# A helical minibinder against bacterial methionine–tRNA ligase

The starting design was a 75-residue, three-helix minibinder that sat against bacterial methionine–tRNA ligase through its second and third helices. The structures were modelled, so every effect on binding described here is a prediction, not a measurement.

Target: MSNDLPKQAETRSAAETLSPSVDSSEIVNAGTPAIQAAAQQADEQIDIELFGRVKLRVGQIESAEKIEKSKKLLKLQVNLGPTYGKRQILAGISQFYQPEELVGRKIVVVANLKPAKLMGEESQGMLLAASNQDLSVLNLVDPGQDLEVGSEVR

Starting design: SSVAETVRRLREIIAVFRPQLEEMERERPGDPKVEEAARLLTRLEWLVILYDEDMREYVESIIREFRRVMAELQQ

Predicted starting complex, target first:
Amino acid sequence: MSNDLPKQAETRSAAETLSPSVDSSEIVNAGTPAIQAAAQQADEQIDIELFGRVKLRVGQIESAEKIEKSKKLLKLQVNLGPTYGKRQILAGISQFYQPEELVGRKIVVVANLKPAKLMGEESQGMLLAASNQDLSVLNLVDPGQDLEVGSEVR
Amino acid sequence: SSVAETVRRLREIIAVFRPQLEEMERERPGDPKVEEAARLLTRLEWLVILYDEDMREYVESIIREFRRVMAELQQ
């Protein structure tokens, strides 16, 4: 039996909504690869404690510019308030926003990611954006303009 | 075989190697080679979210370097 049977992965989400708290590798099911493949396609449930470890903040974009070797990444300088300070954040939003329209905008940022260097530039966080599946529409998640920079998002 | 295919490939690499690297980090704390592999894998994890088609050569170079470092660690 191969994982080429799309019916089971796409039509049955009930098994995928069950908590994966029981590690299927620990059980070492004598079962089928199809069950493991289906579990890989399901969104994993998380505990509230895990969600609480993700620190989200209102940030304000102070500047934005294109990155020379990328058509979609913008390099943003973002103020996250007194706790997390100012950050450089890379975001794949150039196709939807011009740099000049971003300055002053408040956004939602994941503030406690380990930094990474991508294409020669450091990213010290990740903004939240909503998009449809084919990326024809993308909107920055908007916390509103009347909140102080660094406000908690939860 | 486009953006979605590359992202799926990145997810597969991460699924295989993230648990192995976490075990190596516990067994060999502070090992510079393990740290190098961790930095490369972290870049791949960011690229799952940020990848677009004009990054293909960059992503392939990171995958290639990651596999090289992992091969050295697994000897």
């Amino acid at each position: 039996m191969s994982n080429d049977l799309p019916k089971q992965a796409e039509t049955r989400s009930a098994a995928e909504t069950l908590s994966p708290s029981v590690d299927s590798s620990e059980i070492v099911n004598a079962g089928t690869p199809a069950i493991q493949a289906a579990a890989q396609q399901a969104d994993e449930q998380i505990d509230i404690e895990l969600f609480g470890r993700v620190k989200l903040r209102v940030g304000q974009i102070e500047s934005a510019e294109k990155i020379e070797k990328s058509k979609k990444l913008l390099k943003l300088q973002v103020n996250l308030g007194p706790t997390y300070g100012k950050r450089q954040i890379l975001a794949g939003i150039s196709q939807f926003y011009q740099p000049e329209e971003l300055v002053g905008r408040k956004i939602v940022v994941v503030a406690n990611l380990k930094p990474a260097k991508l294409m020669g530039e450091e990213s010290q966080g990740m903004l939240l954006a909503a998009s449809n599946q084919d990326l024809s529409v993308l909107n920055l998640v908007d916390p509103g303009q009347d909140l102080e920079v660094g406000s908690e998002v939860r | 075989s486009s953006v979605a295919e590359t992202v799926r490939r990145l997810r597969e690499i991460i699924a295989v190697f993230r648990p192995q690297l976490e075990e190596m980090e516990r067994e060999r704390p502070g090992d510079p080679k393990v740290e190098e592999a961790a930095r490369l894998l972290t870049r791949l994890e960011w690229l799952v979210i940020l990848y677009d088609e004009d990054m293909r050569e960059y992503v392939e170079s990171i995958i290639r370097e990651f596999r090289r470092v992992m091969a050295e660690l697994q000897q």

Binder Trp46 lay across a largely hydrophobic target patch around Leu118 and Met126, with Ile49 alongside. Binder Leu50 and Met55 met target Leu73, and Asp52 rested against target Lys72. Binder Arg43, Asp54 and Tyr58 hydrogen-bonded to the target backbone at Lys117, Lys71 and Met119, respectively.

Each mutant carried one binder substitution and was compared with the parent, the best design at that point. Every mutant that could be placed confidently shifted in pose.

1. M55F replaced a helix 3 methionine that touched target Leu73. Adding it was predicted to weaken binding, and it was dropped. The phenylalanine reached target Ser70 and Met119 as well as Leu73, so the rigid ring may have fitted less comfortably than the flexible chain despite touching more.

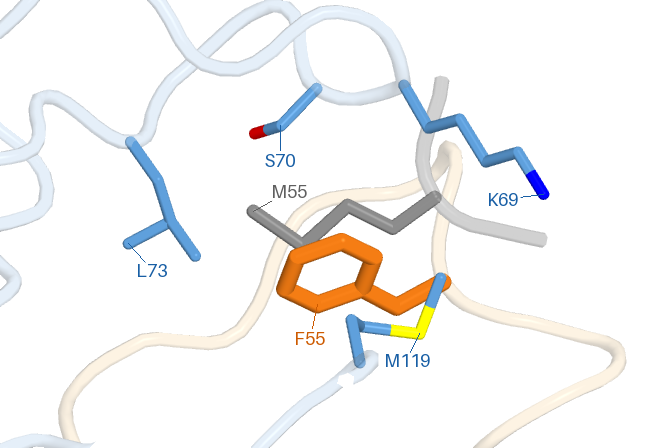
M55F near target Lys69, Ser70, Leu73 and Met119, with the old side chain gray, the new one orange and target residues blue. In every panel, a dashed line is a polar contact in that particular model; the text goes by what most predictions agree on, which may be fewer bonds.

2. L50I altered the helix 2 leucine resting on target Leu73. In the model it rendered the binder far less potent, and the parent stayed. Isoleucine touched target Leu73 and Leu118, but its branch next to the backbone probably suited the helix and this surface less well.

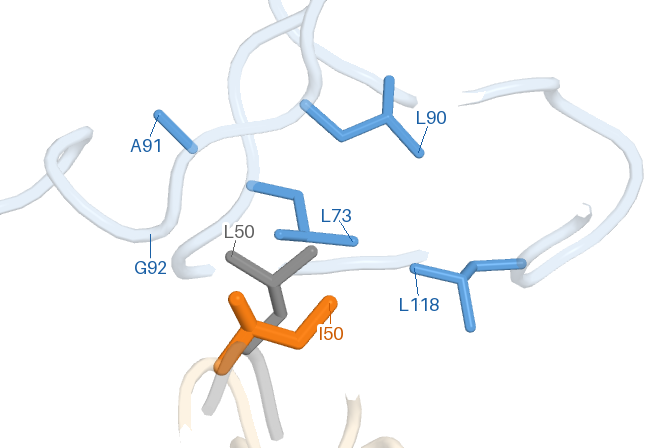
L50I near target Leu73, Gly92 and Leu118.

3. D54M removed the helix 3 aspartate that lay against target Lys71 and hydrogen-bonded to its backbone. Carrying it, the binder formed a much weaker predicted interaction and was set aside. No reliable pose emerged, plausibly because methionine offered neither that hydrogen bond nor a charge to complement the lysine-rich target loop.

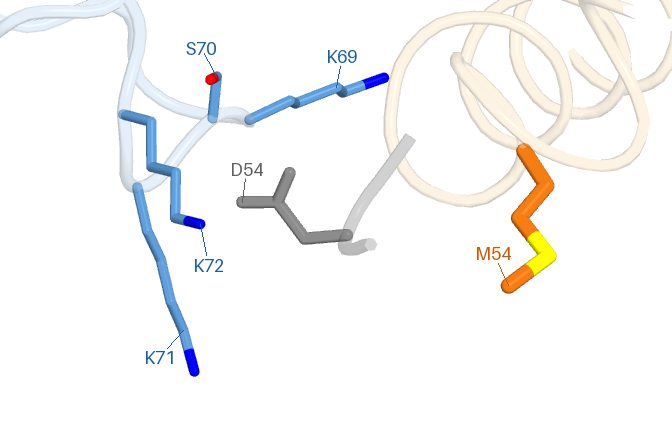
D54M laid onto the parent's pose, beside target Lys69, Ser70, Lys71 and Lys72.

4. D54N exchanged the same aspartate, the partner of target Lys71, for its neutral amide. This mutant was expected to bind less strongly and was not kept. Asparagine still touched Lys71 but lost the hydrogen bond, suggesting that the carboxylate mattered beyond its size.

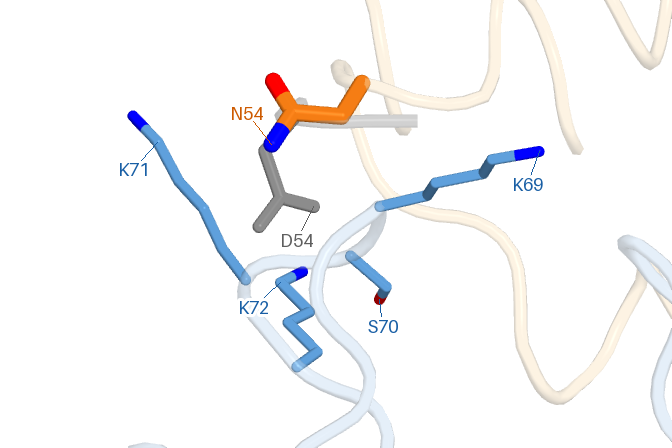
D54N beside target Lys69, Ser70, Lys71 and Lys72.

5. W46I replaced the helix 2 tryptophan that covered target Leu113, Ala116, Leu118, Ser123, Gly125 and Met126. Computed binding came out far weaker, leaving the parent in place. The mutant could not be positioned with confidence; a short, branched side chain presumably could not span the patch as a flat ring did.

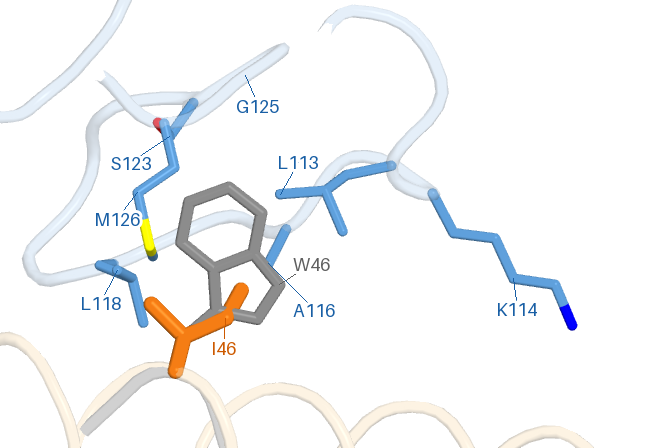
W46I laid onto the parent's pose, near target Leu113, Ala116, Leu118 and Met126.

6. W46Y put tyrosine in place of that tryptophan on the same target patch. Adding it was predicted to tighten binding, and the mutant became the parent. Tyr46 retained contact with target Ala116, Leu118 and Met126 and hydrogen-bonded to the backbone of target Lys114. The new polar anchor likely outweighed the smaller ring.

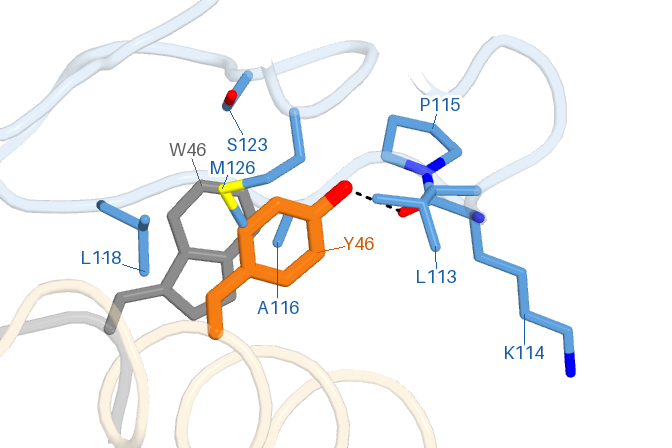
W46Y near target Lys114, Ala116, Leu118 and Met126.

7. L50I was made on the Tyr46 parent, where the leucine touched target Leu73 and Met126. It again left the binder far less potent in the model and was dropped. Ile50 only grazed target Leu73, Leu118 and Met126, and binder Arg43 lost contact with Leu118. Both backgrounds pointed to a need for leucine's shape, beyond hydrophobicity alone.

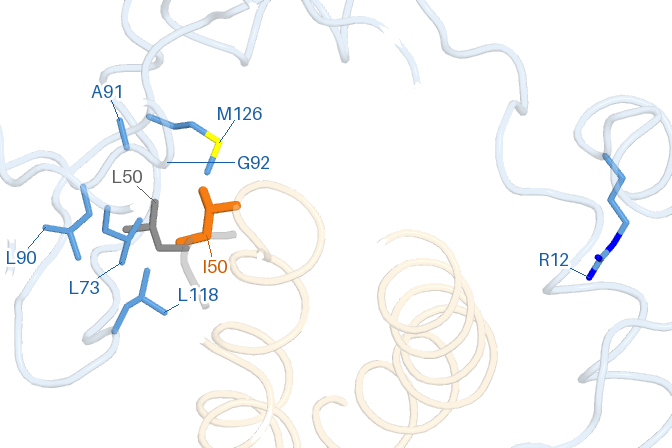
L50I near target Leu73, Leu118 and Met126.

8. D54Y replaced the aspartate, still hydrogen-bonded to the backbone of target Lys71, with tyrosine. The predicted interaction was much weaker than the parent's, and Asp54 stayed. The model found no dependable pose. Like methionine and asparagine, tyrosine lacked the negative charge, and its bulk may have added to the cost.

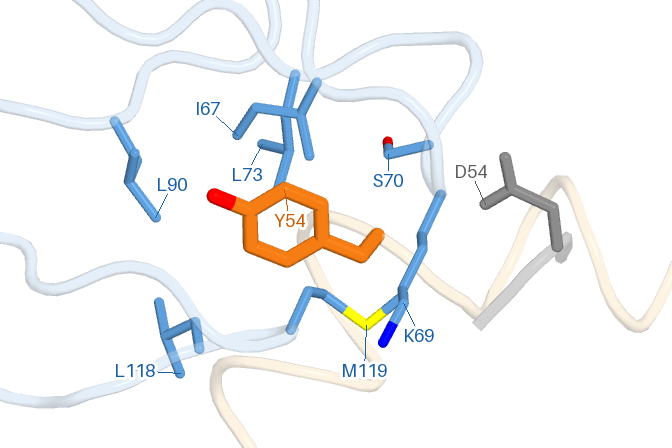
D54Y laid onto the parent's pose, near target Lys69, Ser70, Leu73 and Met119.

9. Y58E changed a helix 3 tyrosine that lay against target Leu118 and Met119 and hydrogen-bonded to the backbone of target Lys117 and Met119. The mutant was expected to bind more strongly and became the parent. Glu58 kept only the contact and hydrogen bond with Met119. Binder Tyr46 gained target Leu113, while binder Arg43 lost target Leu118. These contacts did not clearly explain the gain, though an acid may have suited the lysine-rich surroundings.

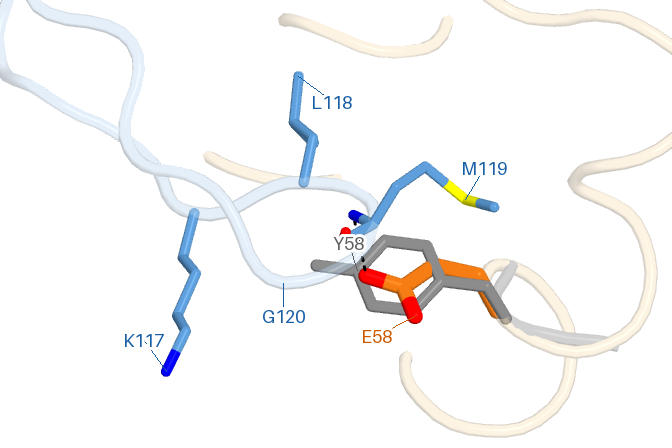
Y58E, with the old binder laid onto the new pose, near target Lys117, Leu118, Met119 and Gly120.

10. L47Y replaced a helix 2 leucine that touched target Leu118. Computed binding came out stronger, and the substitution was carried forward with W46Y and Y58E. Tyr47 kept Leu118 and added a hydrogen bond to the backbone of target Met119. Binder Leu50 and Tyr51 formed backbone hydrogen bonds to target Lys72, which binder Met55 now also touched. The new bonds apparently outweighed the loss of binder Asp52's salt bridge to Lys72 and of binder Tyr46's contact with target Pro115.

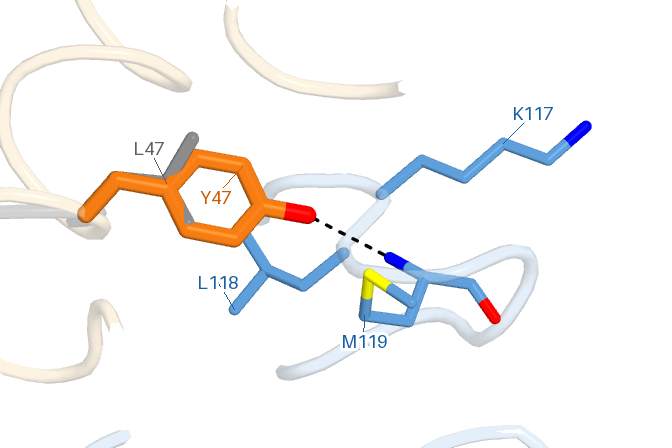
L47Y, with the old binder laid onto the new pose, near target Lys117, Leu118 and Met119.

11. R8K changed a helix 1 arginine with no steady target contact. Adding it was predicted to make little difference, so the parent stayed. Lysine preserved the charge and likewise made no lasting contact.

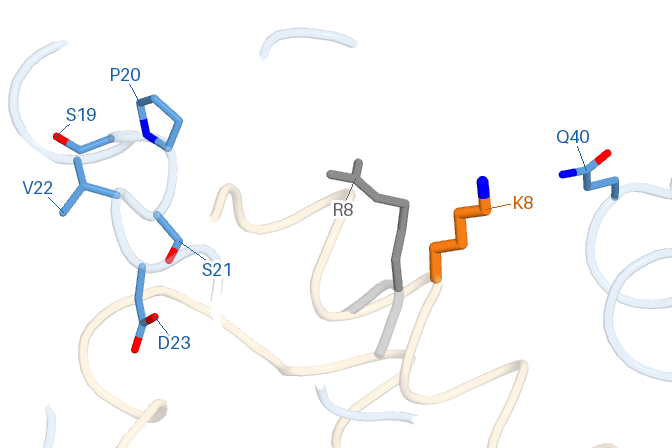
R8K near target Ser19, Pro20, Ser21 and Asp23.

12. V7F enlarged a helix 1 valine that had no consistent partner on the target. It rendered the binder less potent in the model and was dropped. Phe7 found no partner either, although binder Tyr47 gained contact with target Met119. The contacts did not account for the loss; the ring may have disturbed the binder's own packing.

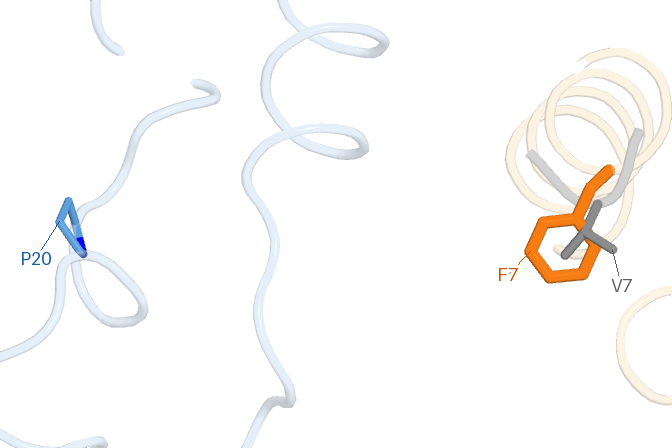
V7F near target Pro20.

13. E60R reversed the charge of a helix 3 residue that did not steadily touch the target. The predicted interaction roughly matched the parent's, and the substitution was not kept. Arginine also stayed out of the interface, which probably made the charge unimportant.

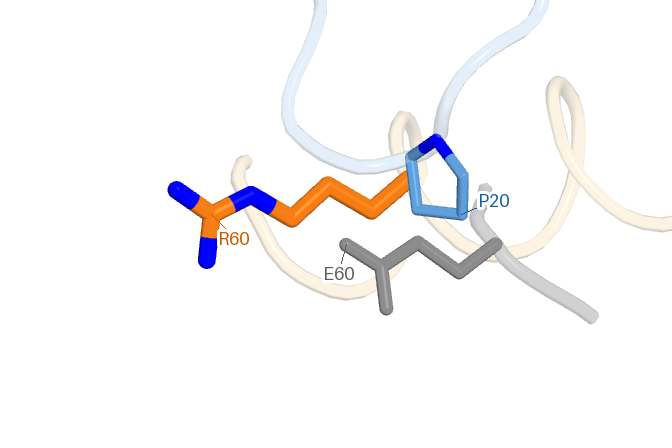
E60R near target Pro20.

14. V34I lengthened a helix 2 valine away from the interface. The mutant was expected to bind about as strongly, and the parent was retained. Isoleucine did not reach the target, and its extra carbon seemed to be tolerated.

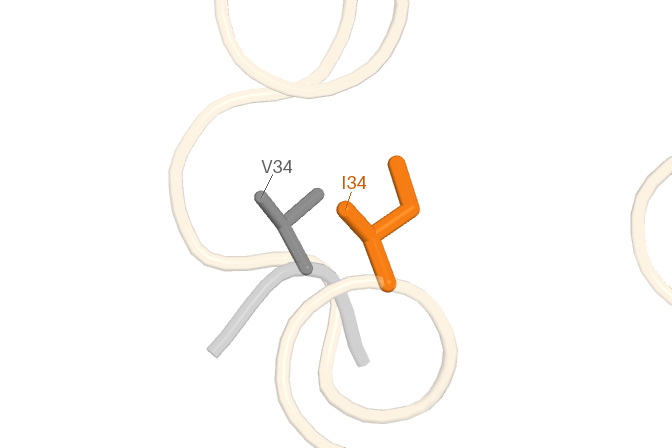
V34I, with no target residue close enough to be drawn.

15. R11N removed the charge from a helix 1 position without persistent target contact. Computed binding came out about equal, leaving the parent unchanged. Asparagine made no steady contact either, so little appeared to depend on this side chain.

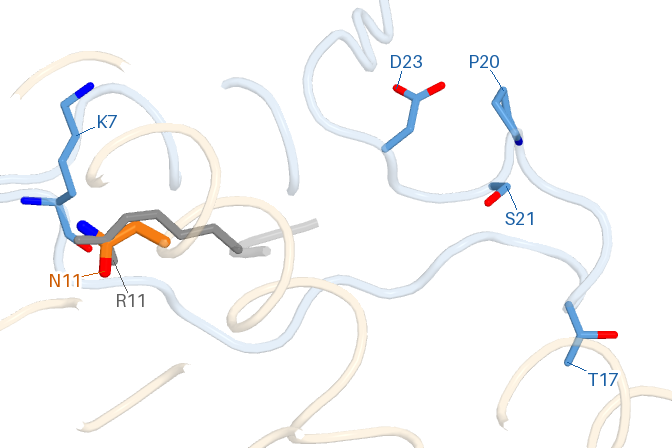
R11N near target Thr17, Pro20, Ser21 and Asp23.

16. Y46H replaced the tyrosine that touched target Leu113, Ala116, Leu118 and Met126 and hydrogen-bonded to the backbone of target Lys114. Adding it was predicted to weaken binding, and Tyr46 stayed. Histidine kept the first three contacts but lost Met126 and the hydrogen bond. Binder Leu50 also lost Met126, while binder Tyr47 gained contact with target Met119. The smaller ring was probably too short to both cover the patch and reach Lys114.

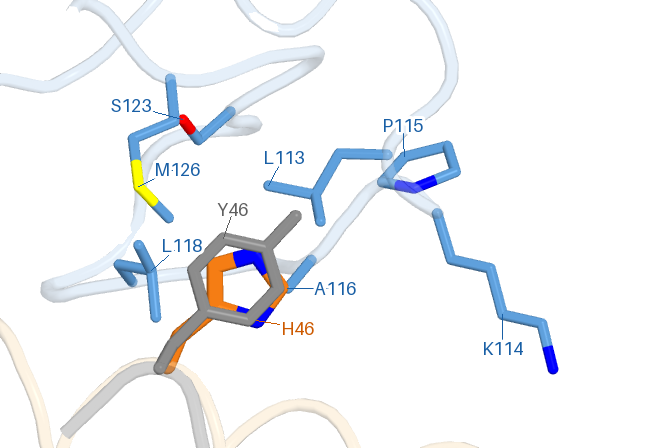
Y46H near target Leu113, Lys114, Leu118 and Met126.

17. Y47W enlarged the tyrosine that rested on target Leu118 and hydrogen-bonded to the backbone of target Met119. In the model it made the binder far less potent, and it was dropped. Tryptophan touched target Leu73, Leu118 and Met119 but lacked that hydrogen bond, and binder Leu50 and Tyr51 lost their backbone bonds to target Lys72. The bulkier ring likely pushed the binder out of the pose that tyrosine had allowed.

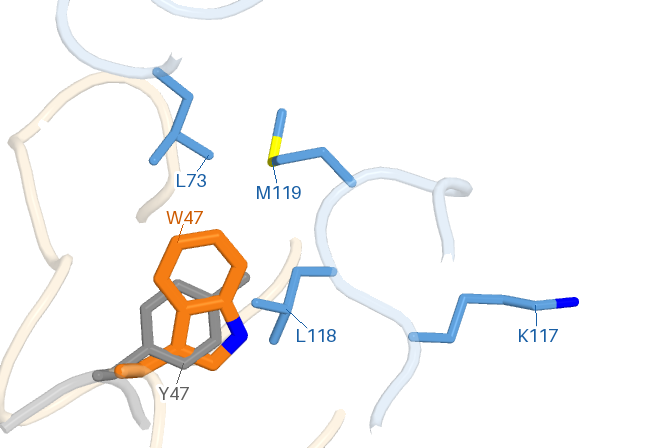
Y47W near target Leu73, Lys117, Leu118 and Met119.

The best design overall was mutant 10, carrying W46Y, L47Y and Y58E. It was predicted to bind far better than the starting design, with a confidently modelled interface. Outside the main site, binder Glu12 touched target Ile35 and binder Arg67 touched target Ile27.

Final design: SSVAETVRRLREIIAVFRPQLEEMERERPGDPKVEEAARLLTRLEYYVILYDEDMREEVESIIREFRRVMAELQQ

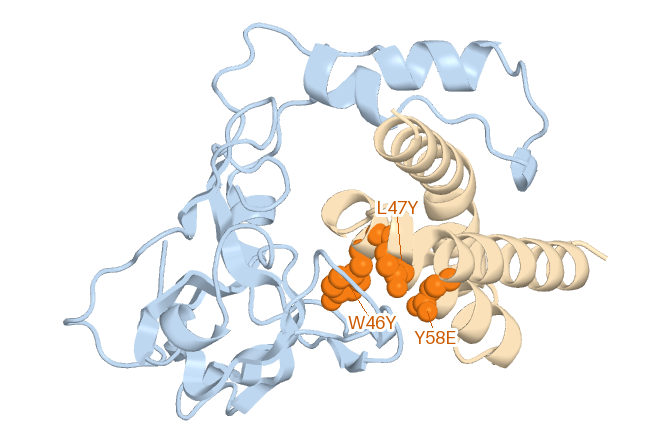
The final complex, with the target pale blue, the binder pale orange and the side chains that differ from the start shown as orange spheres.

Against this target, the predictions favored hydrophobic cover of Leu73, Leu118 and Met126, bordered by hydrogen bonds to the target backbone. Tyrosine served both purposes at binder positions 46 and 47, bonding to target Lys114 and Met119, respectively. They also favored leucine at binder position 50, flexible methionine at 55, aspartate at 54 beside target Lys71, and glutamate at 58 beside target Met119. Binder Arg43, Ile49, Tyr51 and Asp52 contributed contacts but were never varied.

The predictions argued against isoleucine at binder positions 46 and 50, histidine at 46, tryptophan at 47, phenylalanine at 7 and 55, and neutral replacements for Asp54. The substitutions at 8, 11, 34 and 60, outside the interface, offered no computed gain. Touching more target residues did not by itself improve predicted binding; the favored side chains appeared to be those that fitted the surface and allowed hydrogen bonds to the target's exposed backbone.